Scientist: The target is a RidA family protein from Jiangella.

Target sequence: MRCAVPNGPPTKTPTHPGRLTWNDAPPEGERGPTRHSEERPVIEYIEPDPDNPPPVPLSSAVRVGRLLFVSGQASTEPGKGIVADTFDGEFRRTIRNLEEILAAAGATLRDVVQVRAFLRDEASRERYNELYAQAFQPLYPARTTVGNHFSFIQVEIDCVAVLPDGEDPTA

Starting minibinder sequence: MKLKLTEEEVKELAEELYEAYDDGDATPEELADYIEDNFDLESAFALYREMFEIAEEEGVEELMEILIELMNDFAAENELYVQ

Folding the sequences together gives this model.
Amino acid sequence: MRCAVPNGPPTKTPTHPGRLTWNDAPPEGERGPTRHSEERPVIEYIEPDPDNPPPVPLSSAVRVGRLLFVSGQASTEPGKGIVADTFDGEFRRTIRNLEEILAAAGATLRDVVQVRAFLRDEASRERYNELYAQAFQPLYPARTTVGNHFSFIQVEIDCVAVLPDGEDPTA
Amino acid sequence: MKLKLTEEEVKELAEELYEAYDDGDATPEELADYIEDNFDLESAFALYREMFEIAEEEGVEELMEILIELMNDFAAENELYVQ
Repeated sequence: MRCAVPNGPPTKTPTHPGRLTWNDAPPEGERGPTRHSEERPVIEYIEPDPDNPPPVPLSSAVRVGRLLFVSGQASTEPGKGIVADTFDGEFRRTIRNLEEILAAAGATLRDVVQVRAFLRDEASRERYNELYAQAFQPLYPARTTVGNHFSFIQVEIDCVAVLPDGEDPTA
Repeated sequence: MKLKLTEEEVKELAEELYEAYDDGDATPEELADYIEDNFDLESAFALYREMFEIAEEEGVEELMEILIELMNDFAAENELYVQ
């Protein structure tokens, strides 16, 4: 069964014949204002090894424009889970894991501007500071360090980095 | 049935287990079987970690190495992960 013939376009009536001059144009000459972008920031979800994603519901890092948010890292090996060690061993493995995620986003520890650390044992704070100073070197990121009850690890660290100027957030 | 220990119970029991090792009353394998057979995953790992801290305080490097190996074998067997 055929449809009815399509209707023609609605008849347009001219607007009322008020003034037809450009004096109805914008009321002022203005310096070209800076338009705010209405585009949402680019968000990129980053995994250093897509074949071996985190076994829990998180992303290794999330990039928002030039900001990079890195999930808490601990003494783990990709595809193996927790690797117990001395405090020094667990700290160094944790830093290595942070570095791998940073590198996947084109960053290094030198780009880190904020660090949060969670220590199982307050007695480890002094050694943590020594190792931290070796890893981050002056000038240091902003930092918070707190105690936390862990059964499986001695230290967990997350961070925020700022990517260099001219970095393409879609790359 | 596997038990869950409080933080205080972990510390008390870990001291007893360390003494059993130090006195020659238990081998590392016997301690591992006892820990892993009787306690839930979190409590068992906490016992290993607490014993490691005691061994470190006492300067018993041989036991420190054994406990790391036991913890890593236990973690791998149980697929322990964080983040």

Colleague: All structures and outcomes here are computed predictions, with no binding measurements behind them.

Scientist: What happens with L41F, F45H and E53D, all in the binder's third helix?

Colleague: That variant is predicted to weaken binding, so the starting design remains the current lead. Binder F45 rests against target S151 and F152, while the more polar histidine keeps only F152. Binder position 41 just grazes target F152 with either side chain, and D53 preserves the salt bridge E53 makes to target R120. Elsewhere, binder L80 stops packing against target I82. Poorer hydrophobic packing may be the cost, but no single substitution can be blamed.

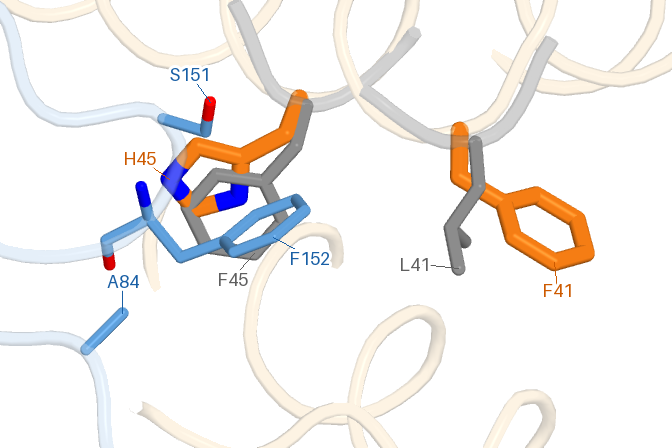
Binder F45H and L41F near target A84, S151 and F152, with old side chains in gray, new ones in orange and target residues in blue. These views use one predicted model apiece and draw its polar contacts as dashes; the description keeps to bonds found in a majority of the models.

Scientist: How about E7N in helix 1, E53W in helix 3 and N72L in helix 4?

Colleague: Together they are predicted to be very damaging. In the current lead, binder N72 hydrogen-bonds to the backbone of target A84, binder E53 pairs with target R120, and binder E7 only brushes target H149. Leucine cannot make that hydrogen bond, and tryptophan has no charge for the salt bridge. Either loss could matter, but the variant has no reliable placement on the target, so its contacts are unknown.

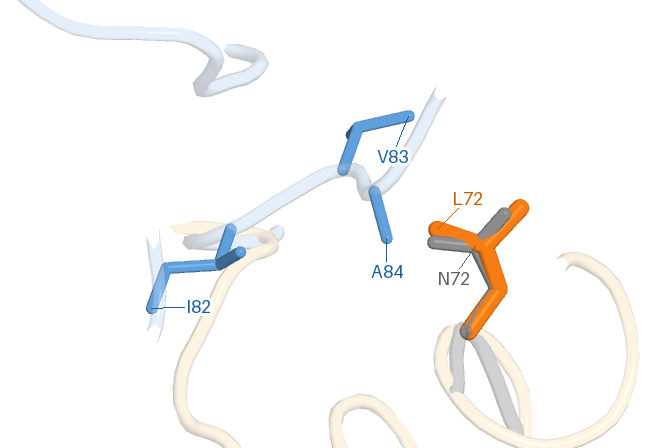
Binder N72L, overlaid on the earlier design's pose, with target I82, V83 and A84.

Scientist: And E7Q with E42M, in helix 3, and N72I?

Colleague: Binding is predicted to weaken sharply. Binder E42 hydrogen-bonds to target S151 and lies against both it and target F152. Methionine might keep the packing but is a poor hydrogen-bond partner, and isoleucine lacks the amide that binder N72 offers to target A84. Lost polar contacts are only a plausible explanation, because it is unclear how this variant would dock.

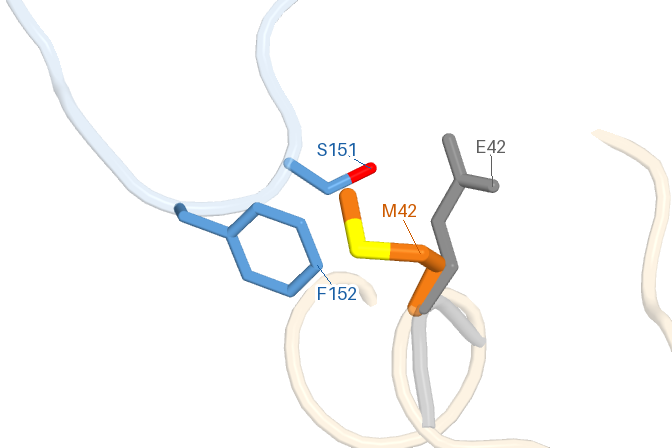
Binder E42M, superimposed on the earlier design's pose, beside target S151 and F152.

Scientist: What does M71W do by itself, in helix 4?

Colleague: It is predicted to be very harmful. Binder M71 sits against target A84, and with tryptophan there, no dependable bound arrangement emerges. Methionine is slender and flexible, so I suspect the space beside that alanine cannot take a large, rigid ring system.

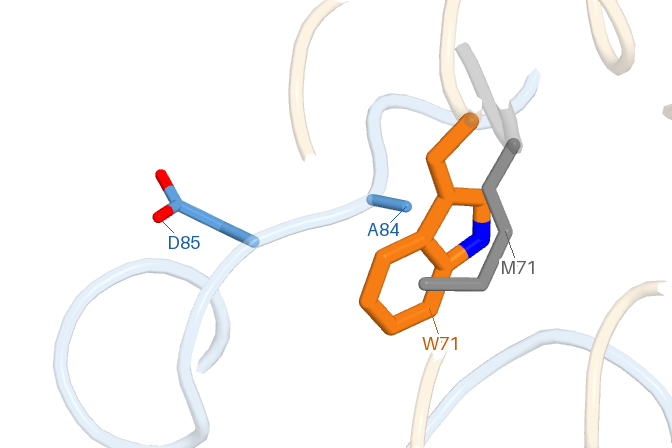
Binder M71W next to target A84 and D85.

Scientist: Suppose helix 3 takes L41R, R49G and E50R.

Colleague: That set is predicted to be severely damaging. Binder R49 forms a salt bridge with target E90, hydrogen-bonds to the backbones of target D85 and F152, and lies along target R120 and Q154. Glycine has no side chain for any of this and tends to destabilize helices. Binder L41 and E50 only skim the target, though an arginine at 50 could repel target R120. The variant's position is too uncertain to check these ideas.

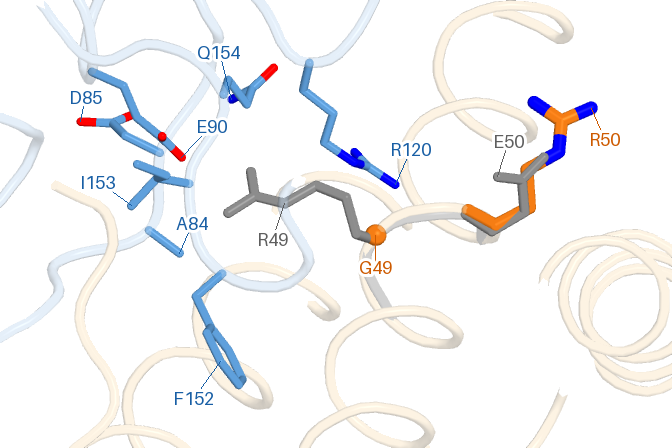
Binder R49G and E50R, placed on the earlier design's pose, among target A84, D85, E90, R120, F152, I153 and Q154.

Scientist: What about E53D alone?

Colleague: It is predicted to weaken binding greatly. Binder E53 pairs with target R120 while lying near the like-charged target D121. Aspartate keeps the charge on a shorter arm, yet this variant finds no convincing pose. Reach cannot be the whole story, since D53 keeps the salt bridge alongside L41F and F45H, with a milder penalty. The contacts don't explain that difference.

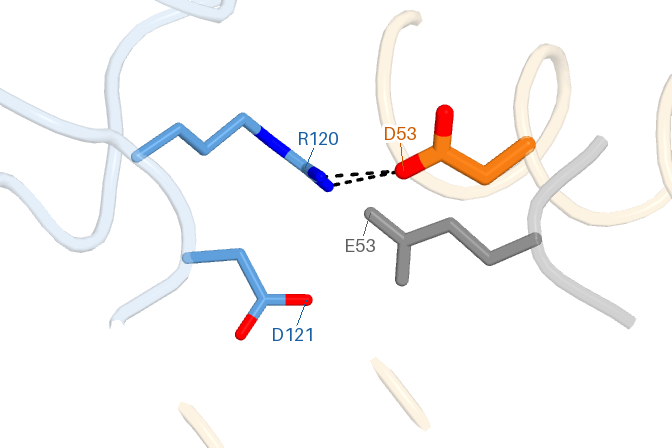
Binder E53D with target R120 and D121.

Scientist: How does E15R, in helix 1, fare?

Colleague: This substitution is predicted to be advantageous, and the variant becomes the current lead. Neither glutamate nor arginine at binder position 15 makes a lasting contact with the target, so no direct interaction accounts for the gain. Reversing the charge might alter the binder's own stability or its overall electrostatics, but that is conjecture.

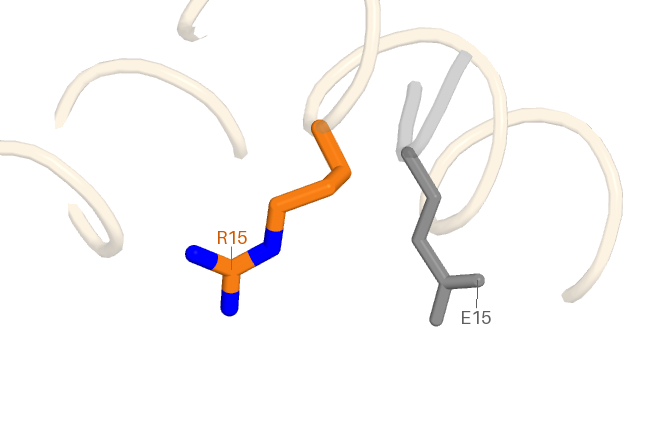
Binder E15R, with no target residue near enough to be drawn.

Scientist: With R15 carried forward, what do E42D, R49N and V82I do?

Colleague: They are predicted to be highly harmful. Binder D42 holds target S151 through a backbone hydrogen bond, without the packing of E42. Binder N49 hydrogen-bonds to target R120 and the S151 backbone, but gives up arginine's links to target D85 and E90. In the binder's terminal loop, position 82 moves from target A74 and I153 to T76. The whole binder shifts, bringing its L41 onto target F152. The new contacts apparently cannot replace the old ones.

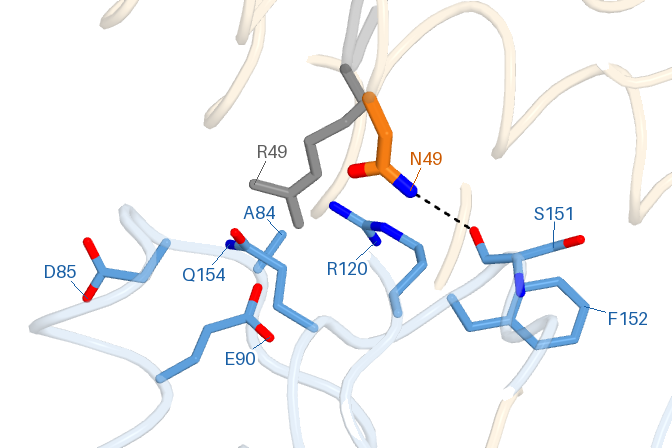
Binder R49N amid target A84, D85, E90, R120, S151, F152 and Q154.

Scientist: Take L41W, E42T and F45S together.

Colleague: The combination is predicted to weaken binding substantially. In the current lead, binder F45 nestles against target I82 and F152, binder E42 hydrogen-bonds to target S151, and binder L41 hardly reaches target F152. Serine removes the aromatic surface, threonine shortens the polar side chain, and tryptophan adds bulk at the edge. Any of these could contribute, and there is no trustworthy pose to tell them apart.

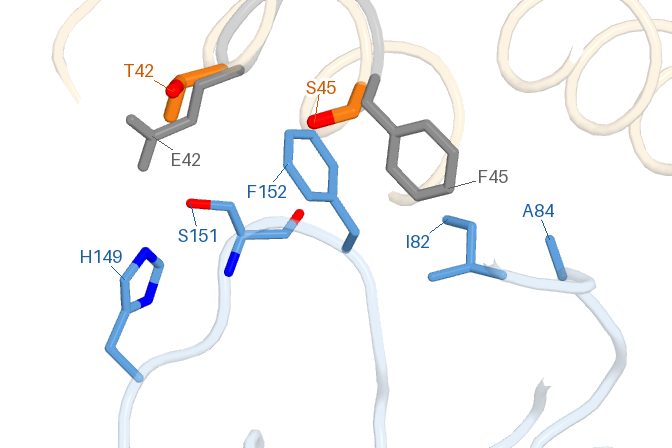
Binder F45S and E42T, overlaid on the earlier design's pose, with target I82, A84, H149, S151 and F152.

Scientist: What if L41Y and E42K accompany Y81F in the terminal loop?

Colleague: That is predicted to be strongly damaging. Neither Y41 nor K42 of the binder stays in contact with the target, so the hydrogen bond to target S151 is gone. Binder Y81 leans on target P55, V56 and G81, while phenylalanine, lacking the hydroxyl, keeps P55 and G81 but loses V56. The penalty may come from the helix, the loop or both.

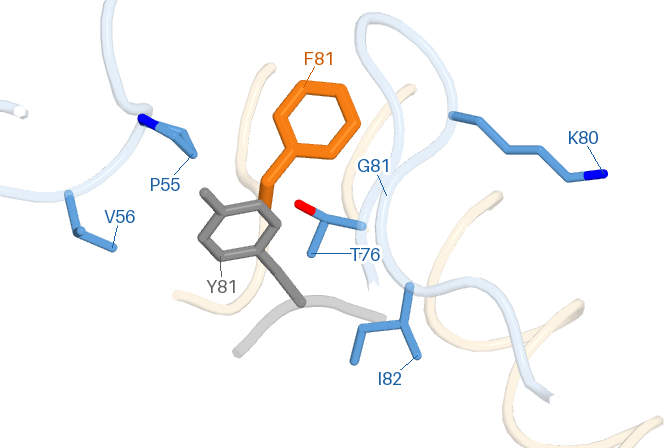
Binder Y81F near target P55, V56, T76, K80, G81 and I82.

Scientist: And Y81H on its own?

Colleague: Histidine there is predicted to weaken binding markedly. Binder H81 retains target P55 but loses V56 and G81, and the binder settles differently. This target loop surface seems to suit the full length of tyrosine, which would also fit the contact that phenylalanine loses.

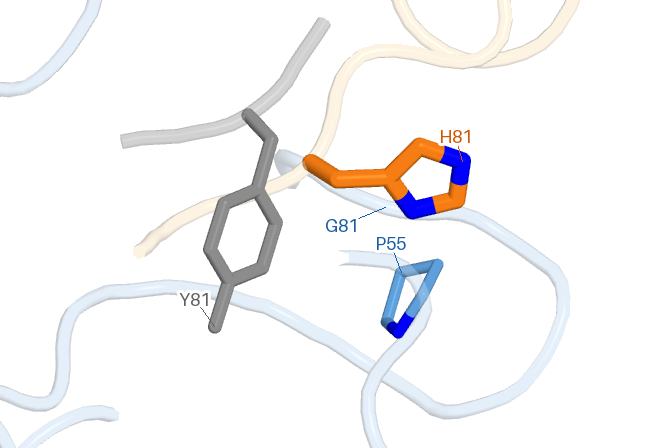
Binder Y81H with target P55 and G81, the old binder superimposed on the new pose.

Scientist: What comes of F52Y in helix 3, plus N72E and A75L in helix 4?

Colleague: As a group they are predicted to be very harmful. In the current lead, binder F52 touches target T86, binder A75 touches target I82, and binder N72 hydrogen-bonds to the target A84 backbone. If that bond needs asparagine as a donor, glutamate cannot supply it. The variant cannot be placed with any certainty, though, so the added hydroxyl at 52 and bulk at 75 cannot be judged separately.

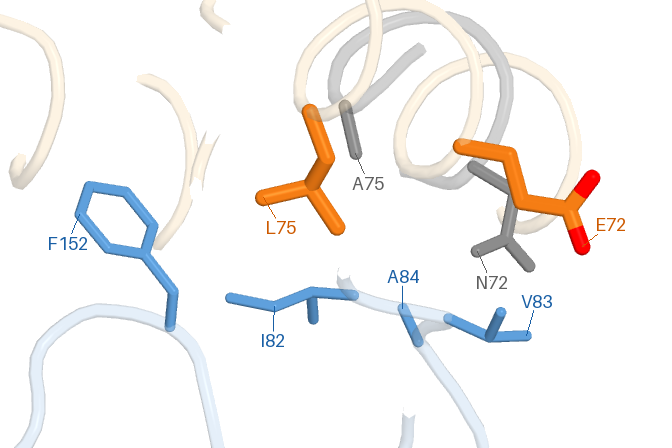
Binder N72E and A75L alongside target I82, V83, A84 and F152.

Scientist: How do E42M, F45Y and R49A compare with the current lead?

Colleague: They are predicted to weaken binding by a wide margin. Binder M42 lies against target S151 and F152, and binder Y45 hydrogen-bonds to the target F152 backbone but leaves I82. Binder A49 merely grazes target R120, with the bonds to target D85 and E90 gone. The binder also moves, and its E53 loses the salt bridge to target R120. Every variant that replaces R49 fares badly, suggesting an anchoring role, although none changes it alone.

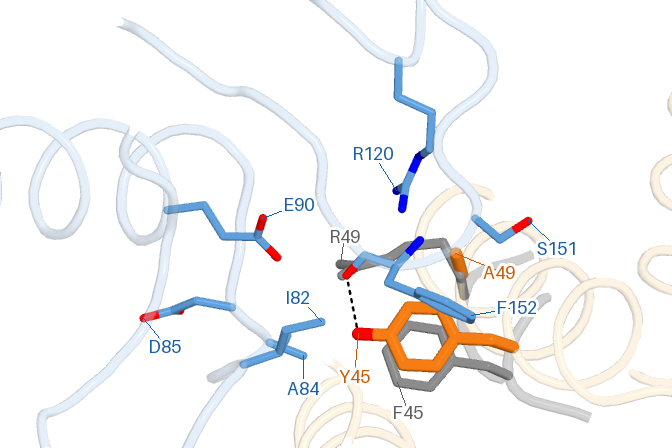
Binder R49A and F45Y with target I82, A84, D85, E90, R120, S151 and F152.

Scientist: What is the effect of just F45E?

Colleague: It is predicted to be severely damaging. Binder E45 still touches target F152, gains a hydrogen bond to its backbone and forms a salt bridge with target R120, but no longer covers target I82. Binder V82 picks up that isoleucine. Meanwhile, binder E53 loses its own bridge to R120, and binder E42 and M71 stop packing against target S151 and A84, respectively. My reading is that the new charge competes for an existing partner while removing a useful hydrophobic ring.

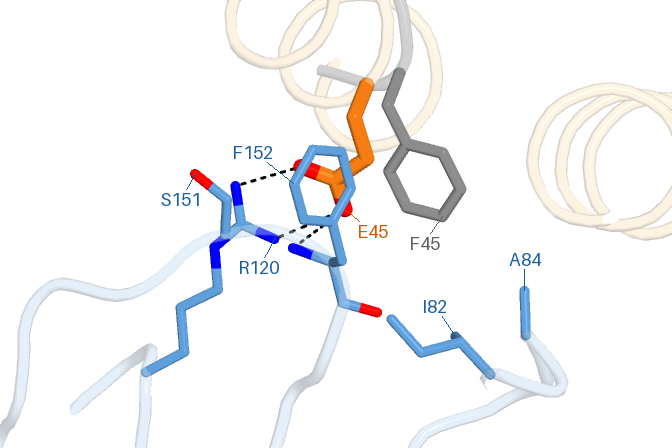
Binder F45E among target I82, A84, R120, S151 and F152.

Scientist: What about E19D in helix 1, A75L in helix 4 and L80I in the terminal loop?

Colleague: This variant is predicted to strengthen binding, and it takes over as the current lead. Binder L75 keeps alanine's contact with target I82 and extends to target F152. Binder I80 stays against F152 but gives up L80's packing and main-chain hydrogen bond with target I82, and binder Y81 now makes that backbone pairing. Binder Q83 gains contact with target F150 and a hydrogen bond to the target S151 backbone, while binder V82 leaves target I153. Binder position 19 has no persistent target contact either way.

Fuller hydrophobic packing and a rearranged loop may explain the gain, though no substitution is isolated. The result also suggests that the earlier penalty with A75L depends on its companions, F52Y and N72E.

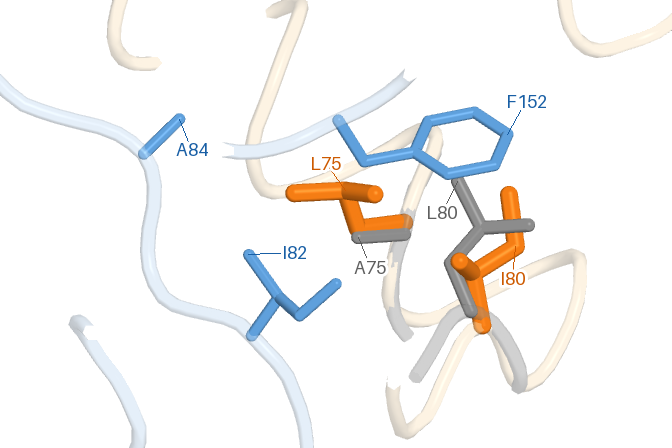
Binder L80I and A75L beside target I82, A84 and F152.

Scientist: Which design comes out best overall?

Colleague: The one carrying E15R, E19D, A75L and L80I. Together these are predicted to strengthen binding greatly over the start, and the interface is modelled with confidence.

Final sequence: MKLKLTEEEVKELARELYDAYDDGDATPEELADYIEDNFDLESAFALYREMFEIAEEEGVEELMEILIELMNDFLAENEIYVQ

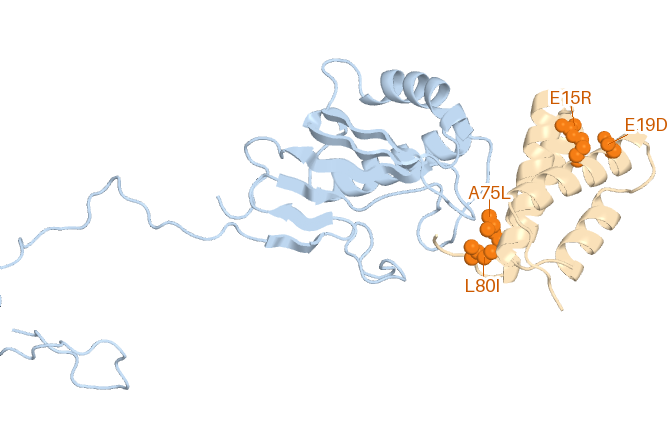
The whole final complex, with the target in pale blue, the binder in pale orange and side chains that differ from the start as orange spheres.

Scientist: So what does this target want from a binder?

Colleague: The predictions favor hydrophobic cover over target I82, A84 and F152, shared among binder F45, a flexible M71, and aliphatic L75 and I80. Binder F52 and I68 extend the packing to target T86 and D85.

Around that patch, they favor a long, positive arginine at binder 49 for target E90 and the D85 backbone, an asparagine at 72 for the target A84 backbone, and glutamates at 53 for target R120 and at 42 beside target S151. In the binder's terminal loop, they favor tyrosine at 81, its backbone paired with target I82, and glutamine at 83, hydrogen-bonded to the backbones of target S151 and F152. Arginine is also preferred at binder 15, away from the interface.

Single substitutions argue against a negative charge at binder 45, a shorter acid at 53, a bulky ring at 71 and histidine at 81. Replacing binder E42, R49 or N72 also looks unfavorable, though that evidence comes only from combinations. Overall, the predictions favor adding packing while keeping the existing salt bridges in place.